# Recognition of a DUF507 protein by a nanobody

The target is a DUF507 domain-containing protein from Chloroflexia, or possibly one domain of it. All structures and outcomes here come from computer prediction, not from experiment.

Target sequence: MKLSDARIERIATQIVDMLAERDDVRLQADDAGLLEGVATIMTDELGAEERIDAEAREILEQYRNDIAAGRLDYYELFRKVKSRLVNERKVVL

Starting nanobody, numbered sequentially along the chain: DVQLQESGGGSVQAGGSLTLSCTASGLIALIDFWGWYRQAPGKERELIATISSGGTTNYKDSVQGRFIITRDNTGDNTKSTVTLQMNRLKPEDTAVYYCNTADLPRNRNTWGQGTRVTVSS

Computed backbone of the complex, before any changes:
């Protein structure tokens, strides 16, 4: 599922507000710093699949001519590489 | 890592057949595909046949229908053997043939030592 930047900001604001209201949480940053931190974490986690896809495409670029000539199957290799990268990076999809 | 041992080359007359073998040992679970390459005198090394970890095979047009790549994955997780059956050989198939394995996330290719194939008229 893909979230817009606006939805990420809204969710991050709700998380910071909830944490600020808890008695068992001690905040060590101001509201702006916490909001930025939470939004950054969300953007990084939700963007992980796109980064994995980009890495897989870059890895397979070296085989561009062989794929075009039919000596390698792009779709099968992309799926295999993506699966291995997901496992190695411990990304949740 | 993966180590490769090739065998099966030699000389044959046109129309003959040869079988090349490539045995991989070590971390063979990391292999995404196997490739046979060849390099004729004065030419660049070219990929002619592949087999993926999932068993899909692909061939260069000039060897399609004459060459058959297969992989034996039965049993031992520490060794796997890929063969290239070369039929109806032509003088233009004369080259040094190399086995290659690809570990794509690590951007690593492992190459065999090369096996000479000579096809005489």
């Amino acid at each position: 599922m893909k979230l817009s930047d606006a939805r990420i900001e809204r969710i991050a604001t709700q998380i910071v507000d909830m944490l600020a209201e808890r008695d068992d949480v001690r905040l060590q940053a101001d509201d702006a710093g916490l909001l930025e931190g939470v939004a950054t974490i969300m953007t990084d986690e939700l963007g992980a699949e796109e980064r994995i896809d980009a890495e897989a495409r870059e890895i397979l670029e070296q085989y561009r001519n062989d794929i075009a000539a039919g000596r390698l199957d792009y779709y099968e290799l992309f799926r295999k590489v993506k699966s291995r990268l997901v496992n190695e990076r411990k990304v949740v999809l | 890592d993966v180590q490769l041992q090739e065998s099966g080359g030699g000389s044959v007359q046109a129309g003959g057949s040869l079988t090349l073998s490539c045995t991989a040992s070590g971390l063979i679970a990391l292999i995404d595909f196997w490739g046979w390459y060849r390099q004729a005198p004065g030419k660049e090394r070219e990929l002619i046949a592949t087999i993926s970890s999932g068993g899909t095979t692909n061939y260069k047009d000039s060897v399609q229908g004459r060459f058959i790549i297969t992989r034996d994955n039965t049993g031992d997780n520490t060794k796997s053997t890929v063969t290239l059956q070369m039929n109806r050989l032509k003088p233009e198939d004369t080259a040094v043939y190399y086995c290659n394995t690809a570990d794509l996330p690590r951007n690593r290719n492992t190459w065999g030592q090369g096996t000479r194939v000579t096809v005489s008229s």

The nanobody sits against a largely helical surface. Phe33 of CDR1 and Leu104 of CDR3 cover a hydrophobic patch formed by target Ile59, Tyr63, Leu72, Leu77 and Val81. On one side, binder Asp32 and Asp103 form salt bridges with target Arg84. On the other, CDR2 and the framework meet the target loop around Arg71, while binder Ser52 and Thr56 hydrogen-bond to target Glu76.

## Round 1: G54P + P105E

The pair comes out far behind the starting design in the prediction, with no reliable placement on the target. Binder Gly54 grazes target Glu76, and Pro105 rests on target Arg84. Moving proline into one loop and out of another may disturb the shape of either.

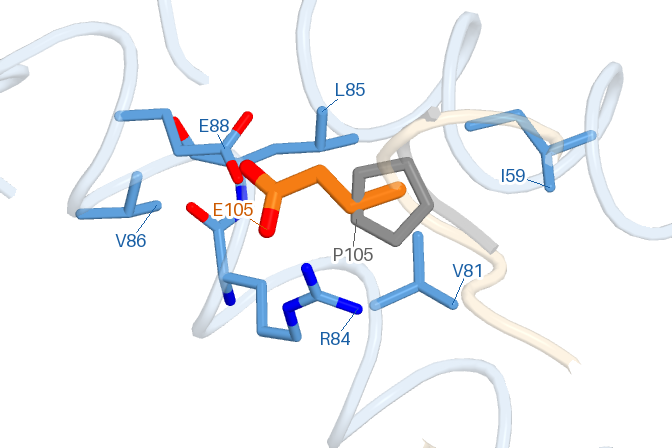
P105E (old side chain gray, new orange) is overlaid on the earlier pose near target Arg84 and Glu88 (blue). Here and below, any dashes link polar atoms that lie close in one sampled model; only those that persist from model to model count as bonds in the text.

## Round 2: T56D

This variant is predicted to bind much worse. Threonine hydrogen-bonds to target Glu76, whereas aspartate yields no dependable complex. Replacing a hydroxyl donor with a negative charge beside a carboxylate probably turns attraction into repulsion.

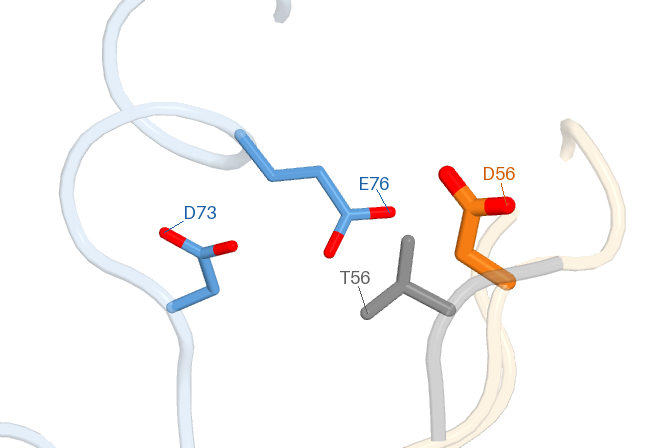
T56D is shown with target Asp73 and Glu76.

## Round 3: T50S + N109L

The modelled interaction gets far weaker, and its geometry becomes uncertain. Binder Thr50 bonds to the target's Arg71 backbone and touches Leu72, while Asn109 bonds to target Tyr63. Serine lacks threonine's methyl group and leucine's side chain cannot hydrogen-bond; either loss could matter.

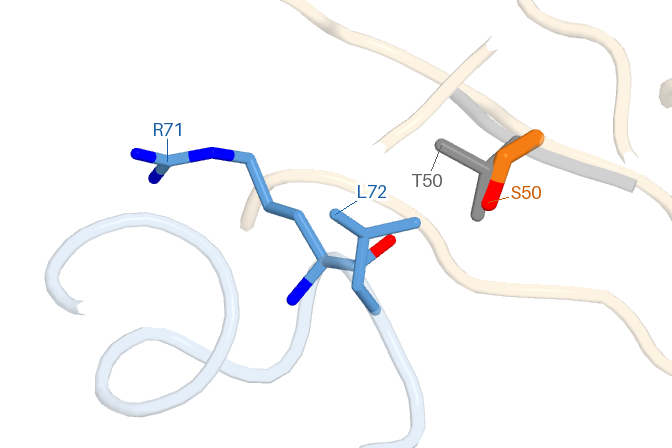
T50S is overlaid on the earlier pose beside target Arg71 and Leu72.

## Round 4: S52T + T57K

Together these come out ahead in the prediction and are carried forward. Threonine 52 keeps serine's hydrogen bond to target Glu76 and adds packing against it, although binder Leu30 stops packing on target Arg84. Neither residue at position 57 makes a lasting contact, and the source of the gain is not isolated.

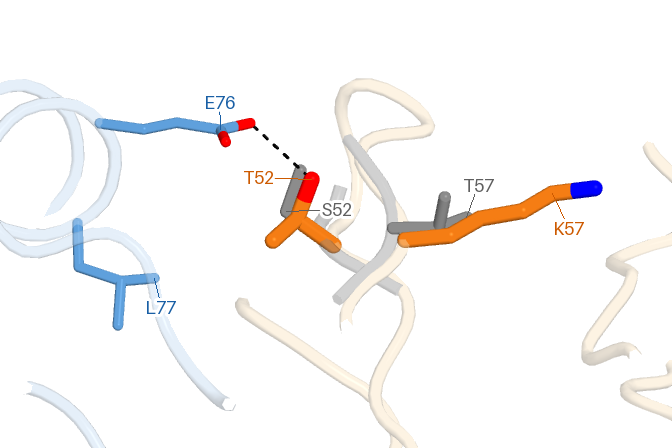
S52T and T57K are shown with target Glu76 and Leu77.

## Round 5: F33N + L104F + R106K

Predicted binding falls far below that of the best design so far, and no clear pose emerges. Asparagine removes binder Phe33's ring from the hydrophobic patch, phenylalanine adds bulk where Leu104 fits, and lysine alters the salt-bridge partner of target Glu88. Their effects cannot be separated.

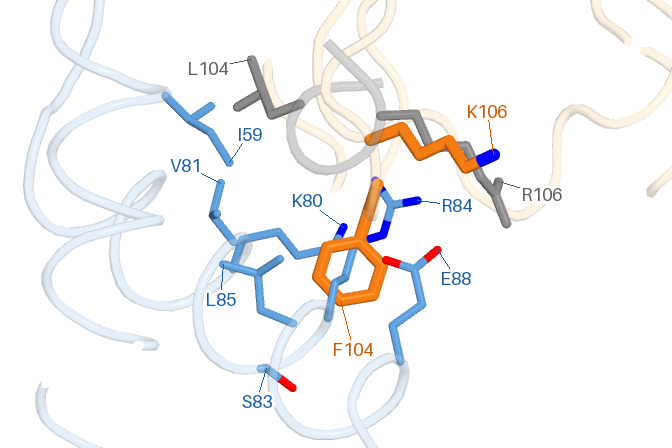
L104F and R106K are overlaid on the earlier pose near target Ile59, Val81, Arg84 and Glu88.

## Round 6: N58R

The modelled interaction gets stronger, and this variant becomes the best design so far. Asparagine simply lies against target Arg71. Arginine keeps that contact, bonds to the backbone of Gly70 and forms a salt bridge with Asp73. Its length and charge appear well suited to this target loop.

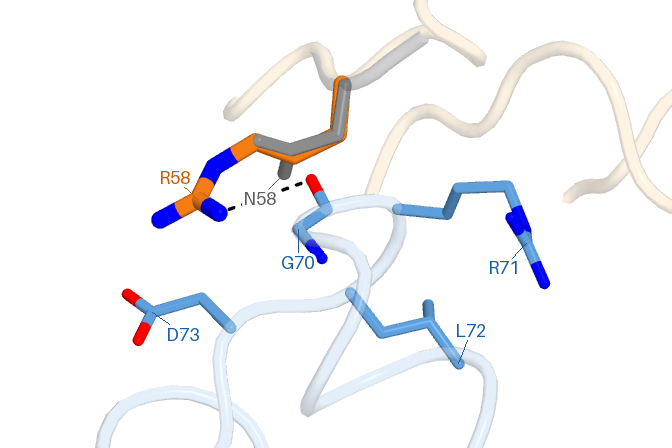
N58R is shown with target Gly70, Arg71, Leu72 and Asp73.

## Round 7: L30E + F33Y + L104I

This combination lands far behind in the prediction, without a trustworthy pose. Binder Leu30 bonds to target Arg84 through a backbone interaction, which glutamate could in principle keep. An added hydroxyl at 33 and altered branching at 104 may disrupt packing around target Tyr63.

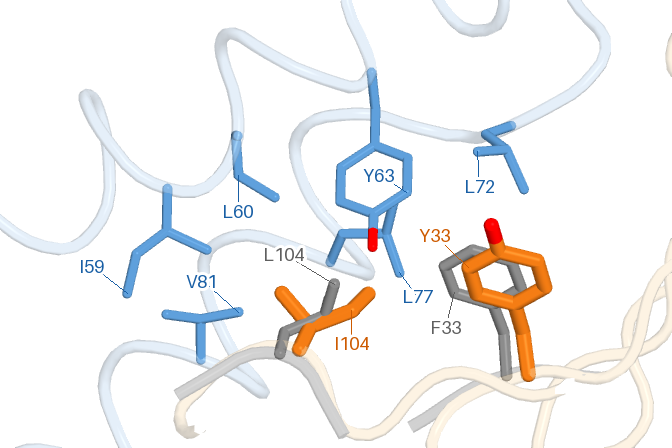
L104I and F33Y are shown with target Ile59, Tyr63, Leu72, Leu77 and Val81.

## Round 8: F33L + T52I + R58N

The prediction is essentially unchanged, so the variant is not adopted. Binder Leu33 still touches target Tyr63 and Leu72 but misses Leu77. Ile52 trades the Glu76 hydrogen bond for packing that extends to Leu77 and Lys80, while Asn58 gives up the Asp73 salt bridge. New contacts, including binder Asn109 with target Gln62, may offset the losses.

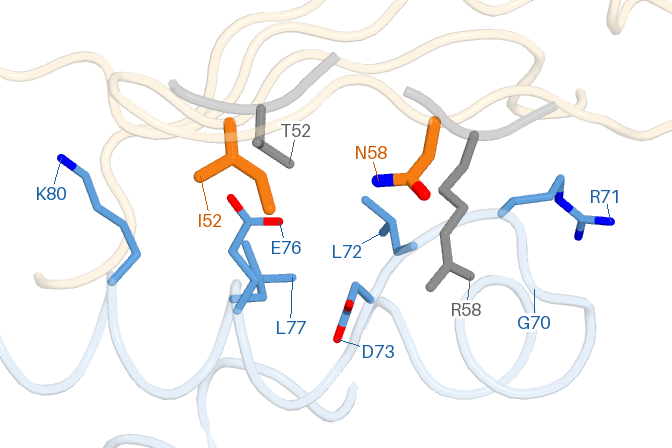
R58N and T52I are shown with target Arg71, Asp73, Glu76, Leu77 and Lys80.

## Round 9: A29S + L30S + N107R

The variant is predicted to bind better, and all three substitutions are kept. Binder position 29 stays out of steady contact, and Ser30 preserves the backbone bond to target Arg84. Arg107 exchanges asparagine's bond to target Gln62 for a salt bridge with Glu58 and packing on Glu58 and Ile59. That is a plausible but unisolated source of the gain; binder Asn109 also regains its bond to target Tyr63.

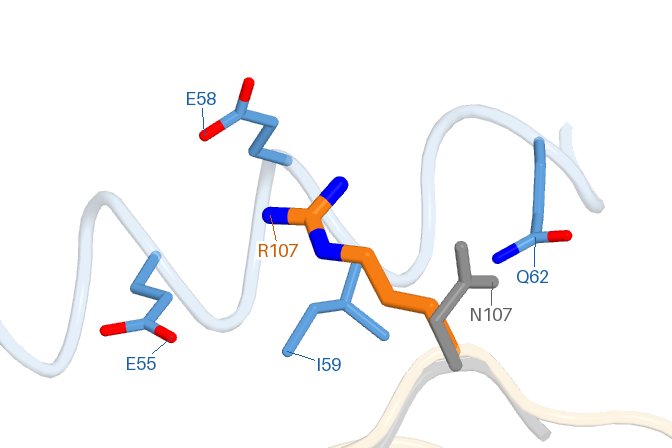
N107R is shown with target Glu55, Glu58, Ile59 and Gln62.

## Round 10: S53N + Y59I + A102E

The modelled interaction weakens sharply, leaving no credible arrangement. The original residues only brush the target: Ser53 at Lys80, Tyr59 at Gly70 and Arg71, and Ala102 at Tyr63. Such light contacts do not explain the drop, though glutamate may be hard to accommodate beside the hydrophobic patch.

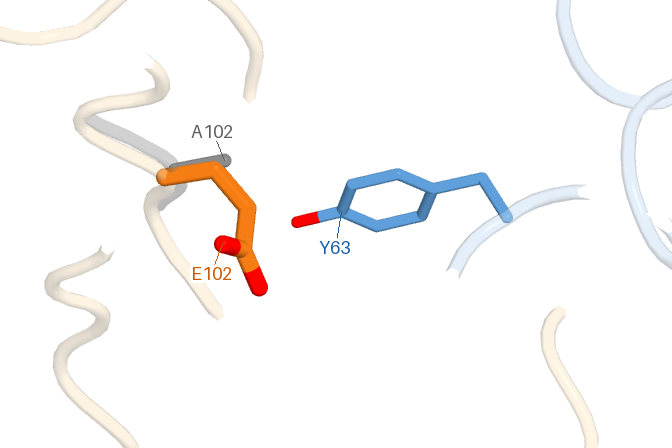
A102E is shown with target Tyr63.

## Round 11: F33D + Y59F + L104R

These substitutions are predicted to bind far worse, and the complex is poorly defined. Binder position 59 loses only a hydroxyl at the margin. The likelier cause is that Phe33 and Leu104 both become charged, which would make burial against target Tyr63 and Leu77 costly.

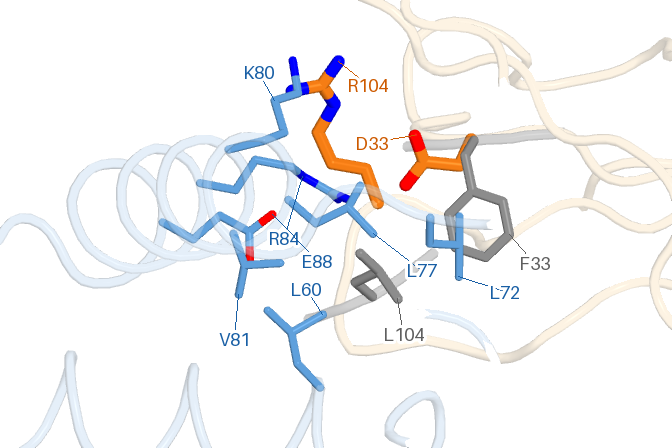
L104R and F33D are overlaid on the earlier pose near target Leu72, Leu77 and Val81.

## Round 12: L104M

Methionine comes out far behind in the prediction. Leucine nestles among target Ile59, Tyr63, Leu77 and Val81, but its replacement holds no stable contact. The nanobody shifts, and binder Arg106 loses its salt bridge to target Glu88. Since both side chains are hydrophobic, shape seems to matter here.

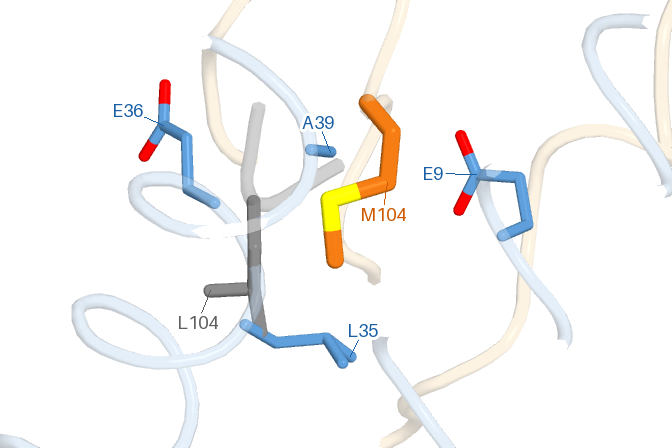
L104M is shown with the old binder overlaid on the new pose, near target Glu9, Leu35, Glu36 and Ala39.

## Round 13: R106W

Predicted binding is much worse, with no convincing pose. Binder Arg106 pairs with target Glu88, despite lying near the like-charged Arg84. Tryptophan cannot form that salt bridge, and its rigid ring may also crowd the site.

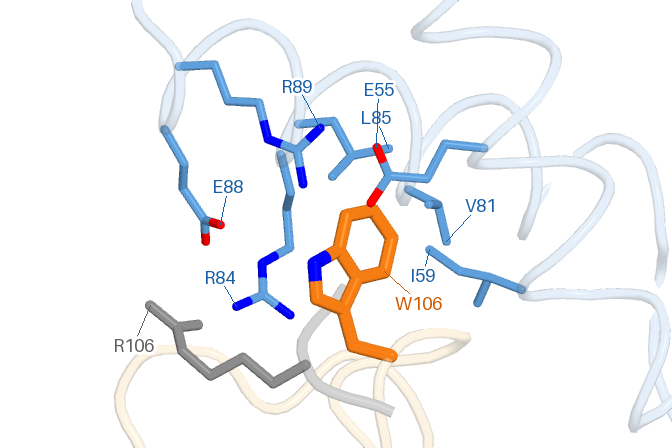
R106W is overlaid on the earlier pose near target Arg84, Leu85 and Glu88.

## Round 14: L104I + P105D

The modelled interaction gets weaker. Binder Ile104 keeps target Tyr63 and Leu77 but exchanges Ile59 and Val81 for Leu60 and a backbone bond to Gln62. Asp105 adds a salt bridge to proline's contact with target Arg84, yet approaches the negative Glu88. Binder Leu47 also loosens its hold on the target loop, suggesting a poorer overall fit.

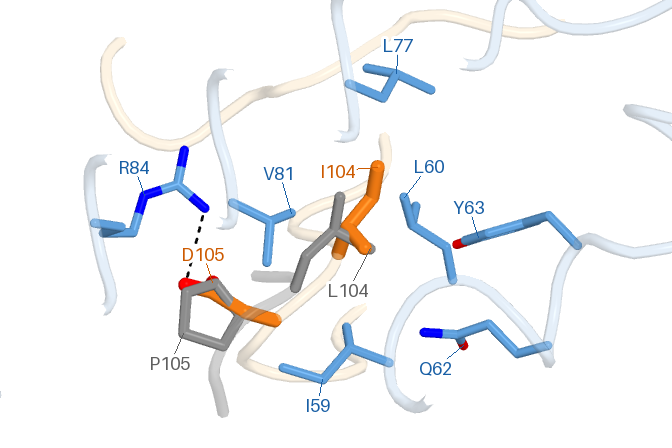
L104I and P105D are shown with target Ile59, Leu60, Tyr63, Leu77 and Arg84.

## Round 15: D32R + N109D

This pair falls far behind in the prediction and cannot be placed with confidence. Arginine replaces binder Asp32's salt bridge to target Arg84 with a like charge, a probable source of repulsion. Aspartate also removes the amide of binder Asn109, which bonds to target Tyr63.

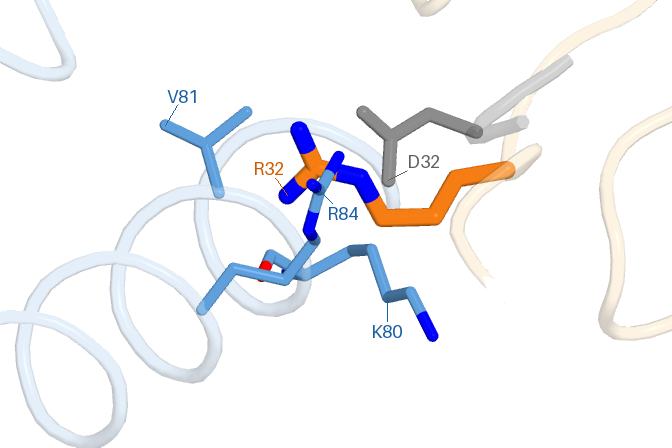
D32R is overlaid on the earlier pose near target Lys80, Val81 and Arg84.

## Round 16: D32I + G54A + T56S

Again the variant is predicted to bind much worse, with its position unresolved. Binder Ile32 cannot pair with target Arg84. Near target Glu76, Ala54 restricts the backbone, while Ser56 keeps a hydroxyl. The lost charge is a reasonable suspect, though not tested alone.

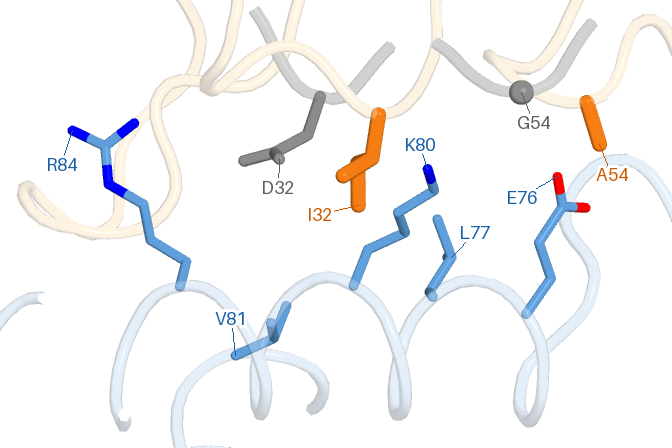
D32I and G54A are shown with target Glu76, Lys80 and Arg84.

## Round 17: T52S

Restoring serine leaves predicted binding about level, and threonine stays. The hydrogen bond to target Glu76 survives without the extra packing, and binder Arg58 picks up target Leu72. The methyl group therefore seems dispensable here, leaving the gain in round 4 unexplained.

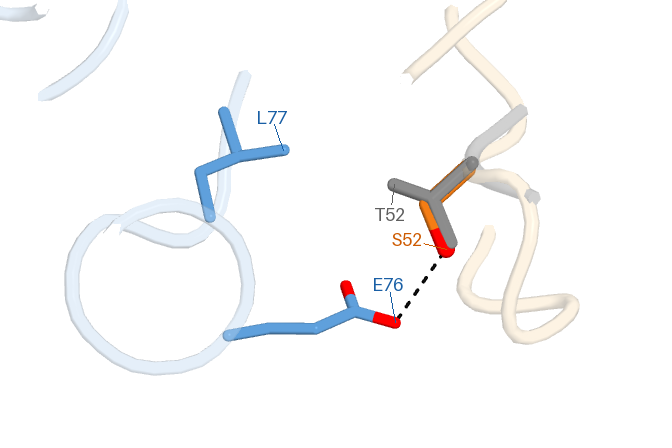
T52S is shown with target Glu76 and Leu77.

## Round 18: L104G + R107L

The modelled interaction becomes far weaker, and no firm pose remains. Glycine removes the side chain that fills the target's patch between Ile59 and Val81, while leucine cannot keep binder Arg107's salt bridge to target Glu58. Both losses may contribute.

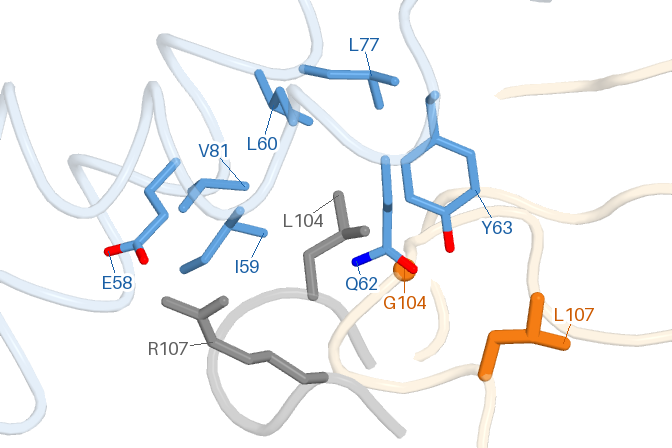
L104G and R107L are overlaid on the earlier pose near target Glu58, Ile59, Tyr63 and Val81.

## Round 19: K57I + P105V

The pair comes out about even in the prediction and is not kept. Binder position 57 still makes no persistent contact. Val105 extends proline's packing from target Arg84 to Val81 and Leu85. Binder Asp32 gains a salt bridge with target Lys80, but Arg107 stops packing on target Glu58 and Ile59, perhaps cancelling the benefit.

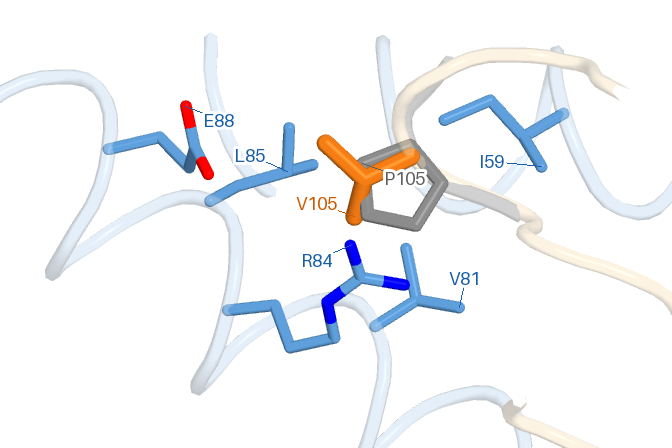
P105V is shown with target Val81, Arg84 and Leu85.

## What the target favors

The best design overall comes from round 9 and carries A29S + L30S + S52T + T57K + N58R + N107R. It is predicted to bind far better than the starting nanobody, with moderate confidence in the interface.

Its sequence is: DVQLQESGGGSVQAGGSLTLSCTASGLISSIDFWGWYRQAPGKERELIATITSGGTKRYKDSVQGRFIITRDNTGDNTKSTVTLQMNRLKPEDTAVYYCNTADLPRRRNTWGQGTRVTVSS

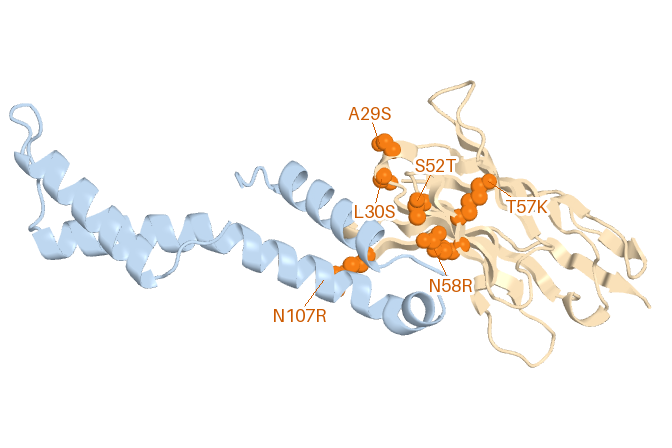
The whole complex shows the target in pale blue, the binder in pale orange and the substituted side chains as orange spheres.

The predictions favor a closely fitted hydrophobic center: leucine at binder position 104 and a nonpolar residue at 33, where phenylalanine is retained and leucine is tolerated in one combination. Around it they favor complementary charges, with binder Asp32 and Asp103 facing target Arg84, and binder Arg58, Arg106 and Arg107 facing target Asp73, Glu88 and Glu58, respectively.

Neutral hydrogen-bonding groups complete the modelled interface: binder Thr56 at target Glu76, Thr50 at the Arg71 backbone and Asn109 at Tyr63. Binder position 52 is more permissive, and 105 accepts proline or, in one pairing, valine.

The clearest things to avoid, each predicted to weaken binding greatly on its own, are aspartate at binder position 56, methionine at 104 and tryptophan at 106. Combined substitutions also argue, less directly, against charges in the hydrophobic center, acidic residues at 105 and removing the negative charge at 32.